Nanobody design against an actinomycete acyl carrier protein

The target was an acyl carrier protein from Actinomycetes, with this sequence: MNAIEDRLAHLLTTRFGLTTGDLHRDATFADLEIDSISLVELAVISESEFGVALGEDEFTKDHTLRTAAELLAGKGARV

The starting nanobody, numbered sequentially along its chain, was: QVQLVESGGGPVEAGGSLRLSCAASGRTSGIDLMAWFRQAPGKEREFLSVLRWDTGSPSIADSVKGRFTMSRDPAKITVYLQMNGLKPEDTAVYYCAAYTFRPNSSGRIRPVHKDWGQGTQVTVSS

All structures and binding effects described here were predicted by computation, and none was measured.

The first round put isoleucine in place of Val50 and glycine in place of Arg52, both in CDR2, and proline in place of Arg108 in CDR3. Val50 had rested against the target's Glu41 and Ile45, while Arg108 had no steady partner. Arg52 had formed a salt bridge with target Asp35, hydrogen-bonded to Ser38 and lain against Ile37. The variant ranked far lower than the starting design, and no reliable pose emerged. Glycine could supply none of the arginine's side-chain interactions, a plausible cause, although the replacements were not separated.

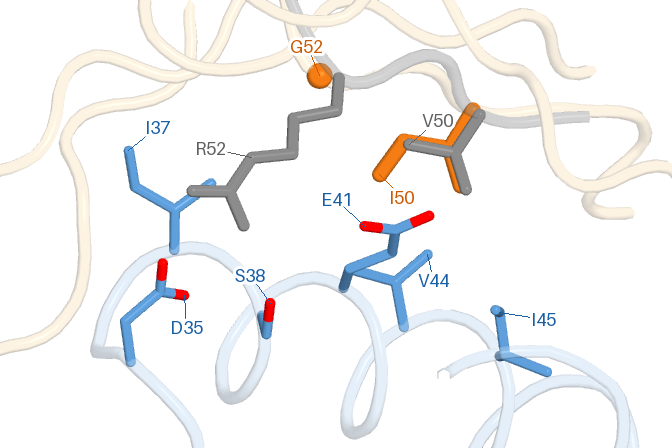
Isoleucine in place of Val50 and glycine in place of Arg52 near target Asp35, Ser38 and Glu41, with old side chains gray, new ones orange and target residues blue. Here and below, any dashes link polar atoms that lie close in one sampled model; some don't hold up in repeat predictions, and the text doesn't count them.

The second round tried asparagine in place of Val50 and phenylalanine in place of Tyr99, a CDR3 residue that touched the target's Val44. Predicted affinity was lower, and the binder's placement became uncertain. A polar amide may have suited the nonpolar Ile45 beside position 50 poorly, but loss of the tyrosine hydroxyl could also have mattered.

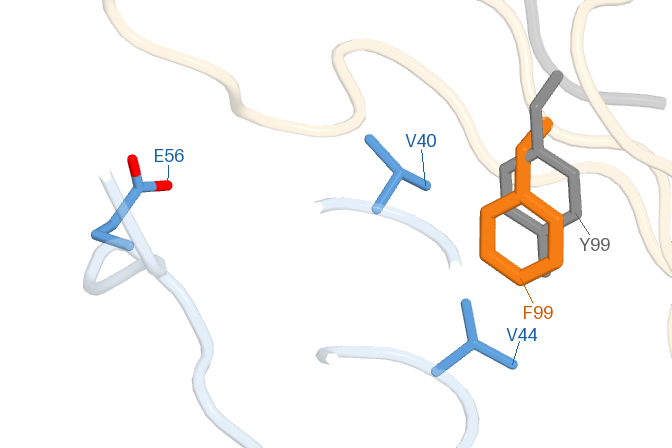
Phenylalanine in place of Tyr99, with target Val40, Val44 and Glu56.

Next came leucine in place of both Asp32 in CDR1 and Arg52, with isoleucine in place of Phe101 in CDR3. All had touched the target's Ile37, and Phe101 had also covered Ser36 and Val40. The modelled interface deteriorated sharply, leaving no dependable pose. Once again the arginine's salt bridge had been removed, though the other replacements may have contributed.

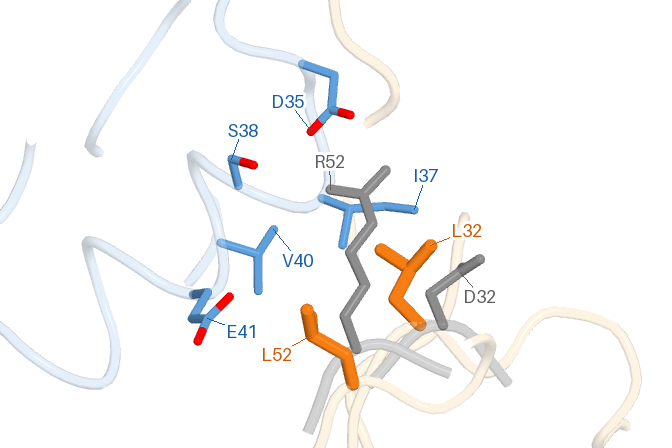
Leucine in place of Arg52 and Asp32, with target Asp35, Ile37 and Ser38.

The fourth round placed valine at Phe101 and glutamate at Arg110, a CDR3 residue that had hydrogen-bonded to the target's Ser36. The predicted effect was positive, and this became the best design so far. Val101 still met Ser36, Ile37 and Val40, so that patch apparently did not need an aromatic ring. Glu110 only grazed target Asp57, which the binder's Val112 now also touched. The smaller side chain may have let the loop settle better, but neither replacement could be credited alone.

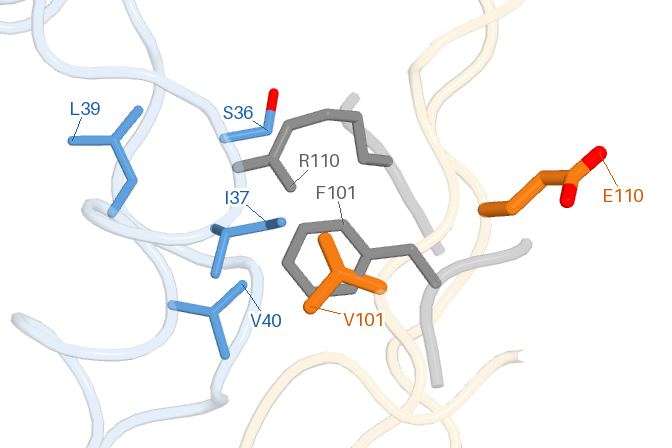
Valine in place of Phe101 and glutamate in place of Arg110, with target Ser36, Ile37 and Val40.

Building on that design, the fifth round put asparagine in place of Ser59 in CDR2, where serine had scarcely reached the target's Arg15, Glu41 and Ile45. Predicted affinity was higher, and the replacement was carried forward. Asn59 lay against Arg15 and Ile45 and hydrogen-bonded to Glu41. Its longer side chain probably bridged a gap and brought an amide donor within reach of the carboxylate.

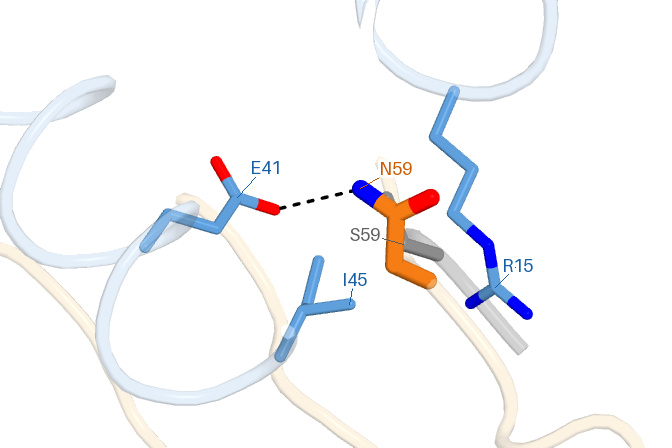
Asparagine in place of Ser59, with target Arg15, Glu41 and Ile45.

The sixth round tested leucine in place of Arg52 by itself, at the position that engaged the target's Asp35, Ile37 and Ser38. The modelled interaction got much weaker. Leu52 touched only Glu41, and a new salt bridge from the binder's Arg108 to target Asp62 did not compensate. This site seemed to need a long, positively charged hydrogen-bond donor, which also offered a likely explanation for the first and third rounds.

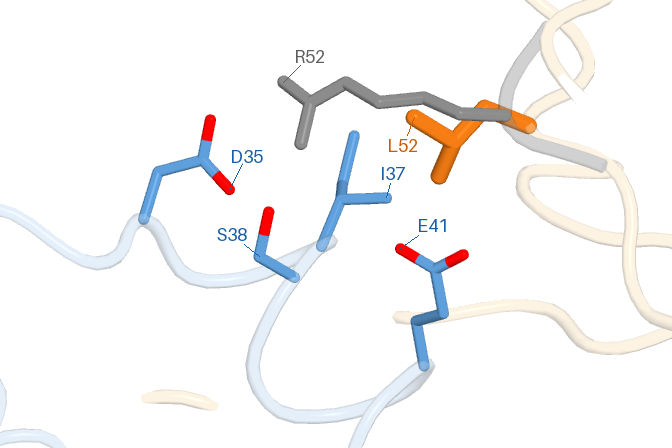
Leucine in place of Arg52, with target Asp35, Ile37, Ser38 and Glu41.

Threonine then went in place of Asn59, the neighbor of target Arg15 and Ile45 and hydrogen-bond partner of Glu41. This variant ranked lower than the best design so far. Thr59 still touched Arg15 and Ile45, but its hydrogen bond went to Arg15. Since both serine and threonine trailed asparagine, reaching Glu41 was probably what mattered.

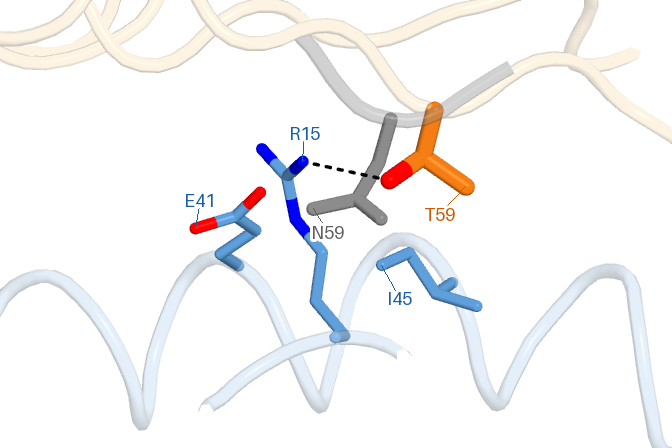
Threonine in place of Asn59, with target Arg15, Glu41 and Ile45.

In the eighth round, asparagine stood in place of Gly107, a CDR3 residue that had just brushed the target's Lys61. Predicted affinity was essentially unchanged, and glycine stayed. Asn107 leaned on Lys61, and their backbones formed a hydrogen bond. Such a bond may simply have replaced one made with water, for little net gain.

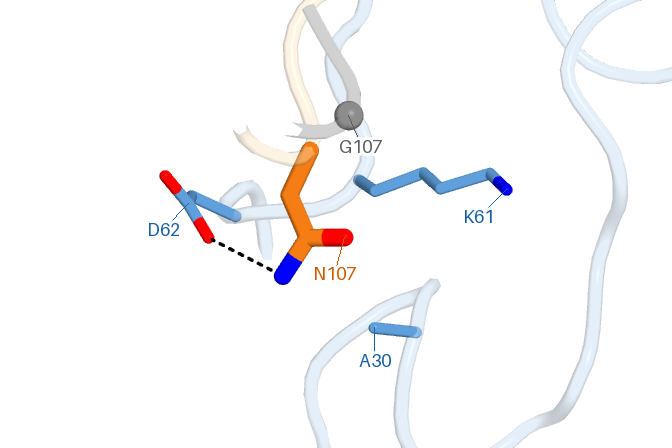
Asparagine in place of Gly107, with target Ala30, Lys61 and Asp62.

The ninth round combined lysine in place of Leu33 in CDR1, asparagine in place of Ser57 in CDR2, and leucine in place of Gly107. Leu33 had sat against the target's Ile37, Val40 and Glu41, whereas Ser57 had no consistent contact and Gly107 almost none. The predicted effect was strongly negative, and the complex could not be modelled with confidence. Burying a charge against Ile37 and Val40 was a likely cost, even with Glu41 nearby, though it was not tested alone.

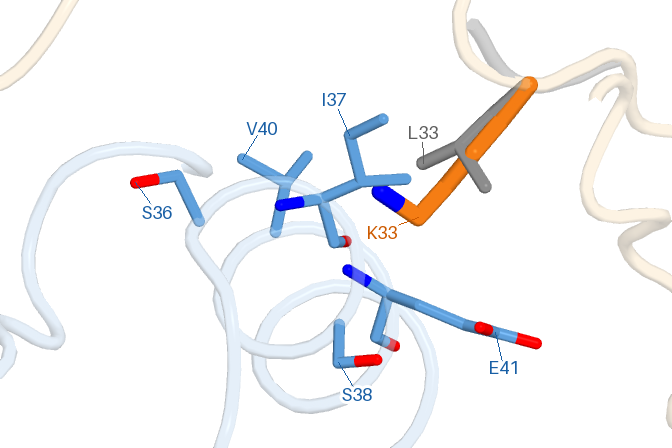
Lysine in place of Leu33, laid onto the earlier design's pose, with target Ile37, Val40 and Glu41.

The tenth round put only methionine in place of Leu33, on that same helical patch of the target. The modelled interaction got weaker. Met33 still touched Ile37, Val40 and Glu41, so the contacts did not explain the difference. Branched leucine may have fitted more snugly than the flexible methionine.

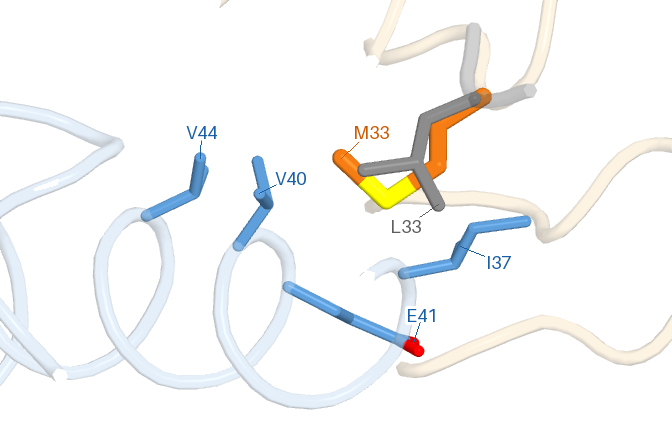
Methionine in place of Leu33, with target Ile37, Val40 and Glu41.

Methionine in place of Leu33 was then paired with tryptophan in place of Tyr99, which by now touched the target's Glu56 as well as Val44. The pair ranked far lower than the best design so far. Met33 kept leucine's partners, and Trp99 kept tyrosine's while adding a hydrogen bond to Glu56. Because methionine alone had cost less, tryptophan appeared to add a penalty, perhaps through its bulk.

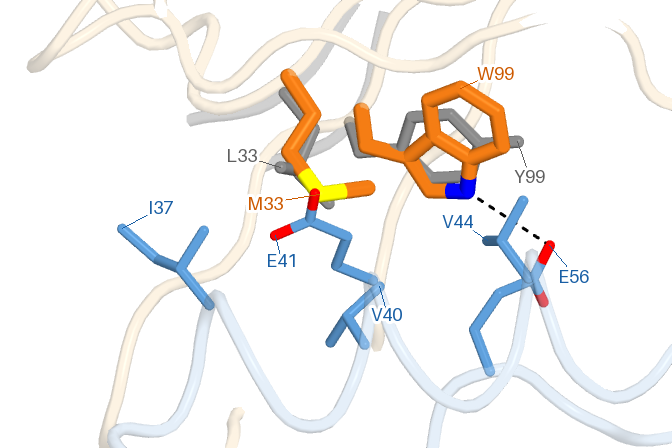
Methionine in place of Leu33 and tryptophan in place of Tyr99, with target Val40, Val44 and Glu56.

The twelfth round introduced phenylalanine in place of Leu33, arginine in place of Gly107 and histidine in place of Arg108. Of the old residues, only Leu33 had substantial contact, with target Ile37, Val40 and Glu41. Predicted affinity was much lower. Yet Phe33 kept those partners and added Val44, and Arg107 formed a salt bridge with target Asp62, while His108 found no partner. The contacts gave no explanation, though the ring may have crowded a site better sized for leucine.

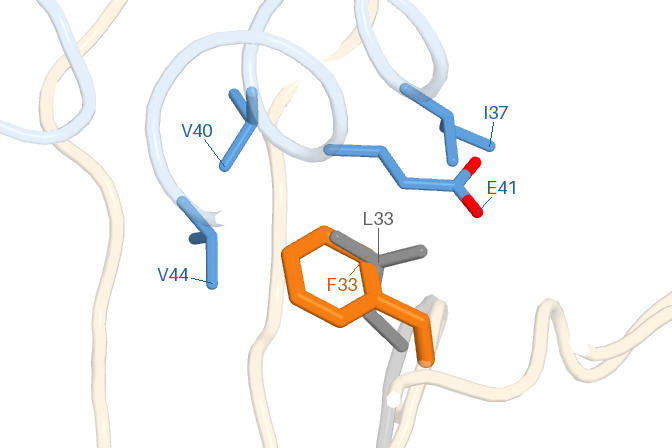
Phenylalanine in place of Leu33, with target Ile37, Val40, Glu41 and Val44.

Within CDR3, the next round put phenylalanine in place of Val101, glutamate in place of Gly107 and asparagine in place of Ile109. Val101 had covered target Ser36, Ile37 and Val40, Gly107 had skimmed Lys61, and Ile109 had rested on Leu39. The modelled interface deteriorated. Phe101 met the same residues as valine, Glu107 hardly reached Lys61, and Asn109 lost steady contact. Either the returning ring or the lost nonpolar contact could have been responsible.

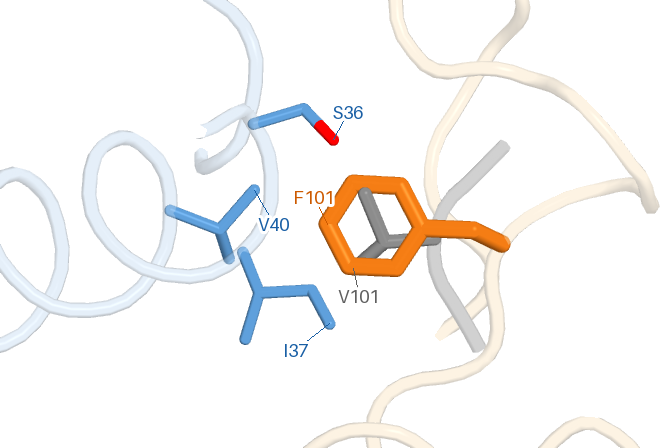
Phenylalanine in place of Val101, with target Ser36, Ile37 and Val40.

The fourteenth round used threonine in place of Asp32 and, in CDR3, histidine in place of Pro103 and leucine in place of Pro111. Asp32 had touched target Ile37, Pro103 nothing consistently, and Pro111 only the edge of Asp57. The predicted effect was negative. Thr32 stayed on Ile37, His103 grazed Ser36, and Leu111 met Glu56 and made a backbone hydrogen bond to Asp57. However, the binder's Leu33 lost Ile37, Val101 lost Ser36, and Val112 lost Val40. Removing the prolines may have reshaped the loop at the expense of this central packing.

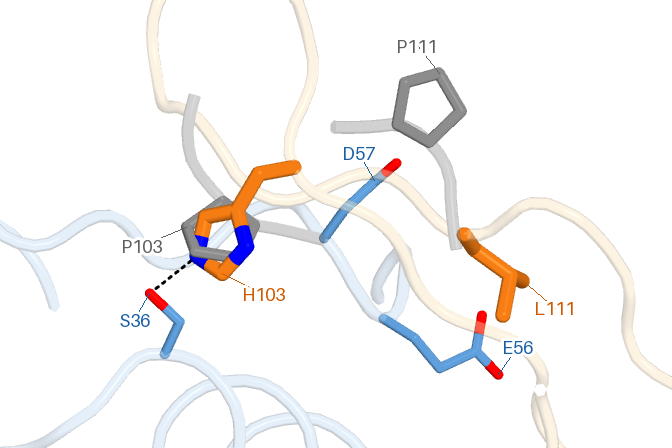
Leucine in place of Pro111 and histidine in place of Pro103, with target Ser36, Glu56 and Asp57.

Methionine in place of Arg52 followed, with phenylalanine in place of Val112 in CDR3. The arginine had held target Asp35, Ile37 and Ser38, and the valine had lain against Val40 and Glu56. The variant ranked far lower, with no trustworthy pose. Methionine was long but uncharged, so the missing salt bridge was again a likely cause, and the ring's share remained unknown.

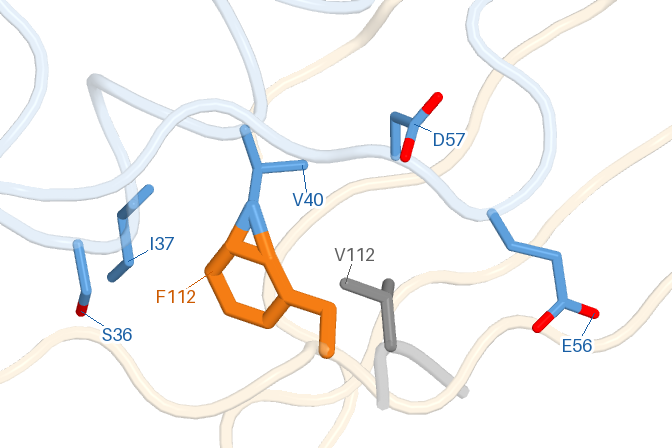
Phenylalanine in place of Val112, with target Val40, Glu56 and Asp57.

The sixteenth round put leucine in place of both Val101, which contacted target Ser36, Ile37 and Val40, and the unengaged Arg108. The modelled interaction was about as strong as before, and neither replacement was kept. Leu101 preserved valine's contacts, and Leu108 made no lasting ones. Position 101 apparently accepted either aliphatic side chain.

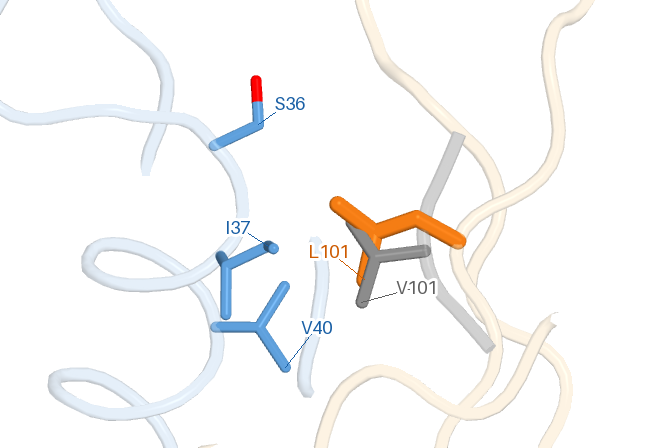
Leucine in place of Val101, with target Ser36, Ile37 and Val40.

Histidine in place of Arg108, still without a steady partner, was then tried alone. The ranking hardly moved, and arginine remained. His108 also stayed clear of the target, which suggested that the twelfth round's loss had come from position 33 or 107.

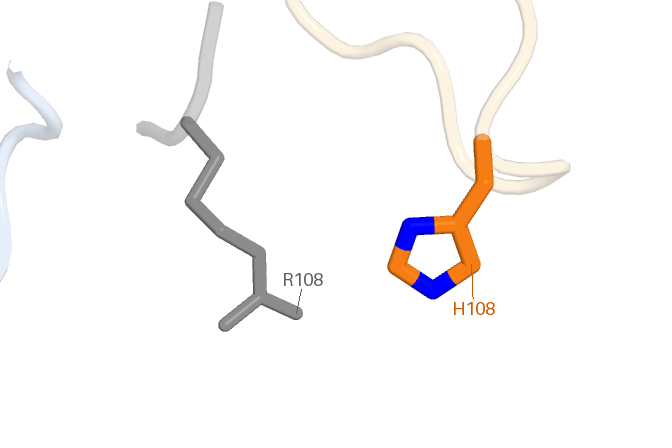
Histidine in place of Arg108, with the old binder laid onto the new pose and no target residue near enough to draw.

The eighteenth round put arginine in place of Ile109, valine in place of Glu110 and asparagine in place of Pro111. Ile109 had rested on target Leu39, while the other two had only skirted Asp57. The modelled interface improved, and all three were kept. Arg109 lay against target Thr60, Val110 met Ser36 and Asp57, and Asn111 had no stable contact. The binder's unchanged Arg108 gained a backbone-to-backbone hydrogen bond with target Lys61 and a salt bridge with target Asp62. Removing a negative charge near Asp57 and repositioning the loop may both have helped, but no single replacement was isolated.

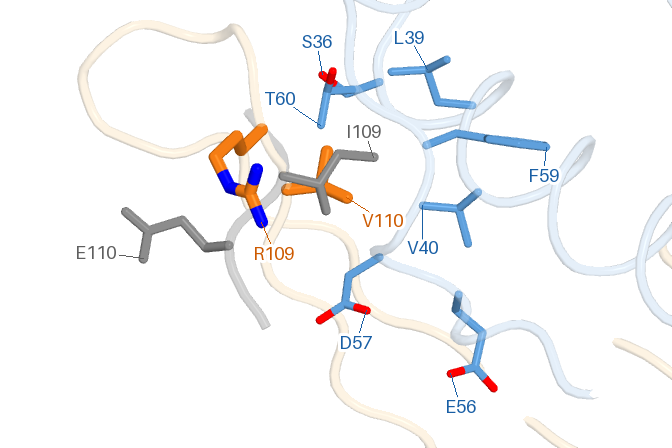
Arginine in place of Ile109 and valine in place of Glu110, with target Ser36, Leu39, Asp57 and Thr60.

That variant was the best overall, ranking far higher than the start, with a confidently modelled interface. It carried Asn59, Val101, Arg109, Val110 and Asn111 as replacements: QVQLVESGGGPVEAGGSLRLSCAASGRTSGIDLMAWFRQAPGKEREFLSVLRWDTGSPNIADSVKGRFTMSRDPAKITVYLQMNGLKPEDTAVYYCAAYTVRPNSSGRRVNVHKDWGQGTQVTVSS

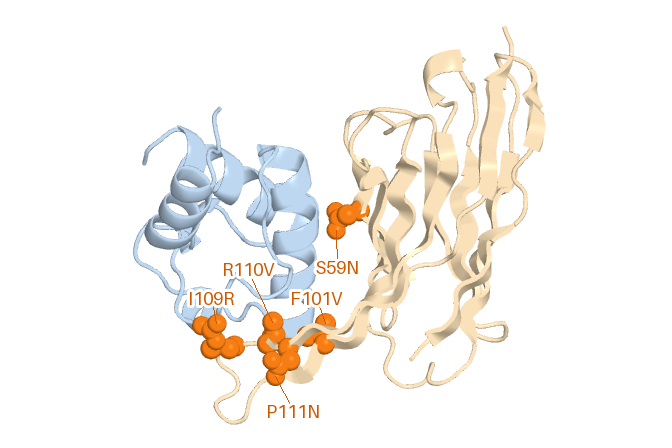
The whole final complex, with the target pale blue, the binder pale orange and side chains that differ from the start as orange spheres.

The predictions favored moderately sized nonpolar side chains against the target's helical face of Ile37, Val40, Val44 and Ile45. On the binder, that meant leucine at 33 and valine or leucine at 101, supported by Val50, Tyr99, Val112 and the framework's Phe47. Around this core they favored arginine at 52 for target Asp35 and Ser38, and asparagine at 59 for target Glu41. The binder's Asp62 and Lys114 retained salt bridges with target Arg15 and Glu56, although neither was varied. In CDR3, Arg109, Val110 and Asn111 were favored as a set, with Arg108 reaching target Lys61 and Asp62.

The predictions argued against removing Arg52, exchanging Leu33 for methionine, or putting a shorter hydroxyl side chain at 59. Less directly, they disfavored a charge or ring at 33 and tryptophan at 99. Added contacts alone were a poor guide, and designs fared best when new ones left the central packing and the salt bridge to target Asp35 intact.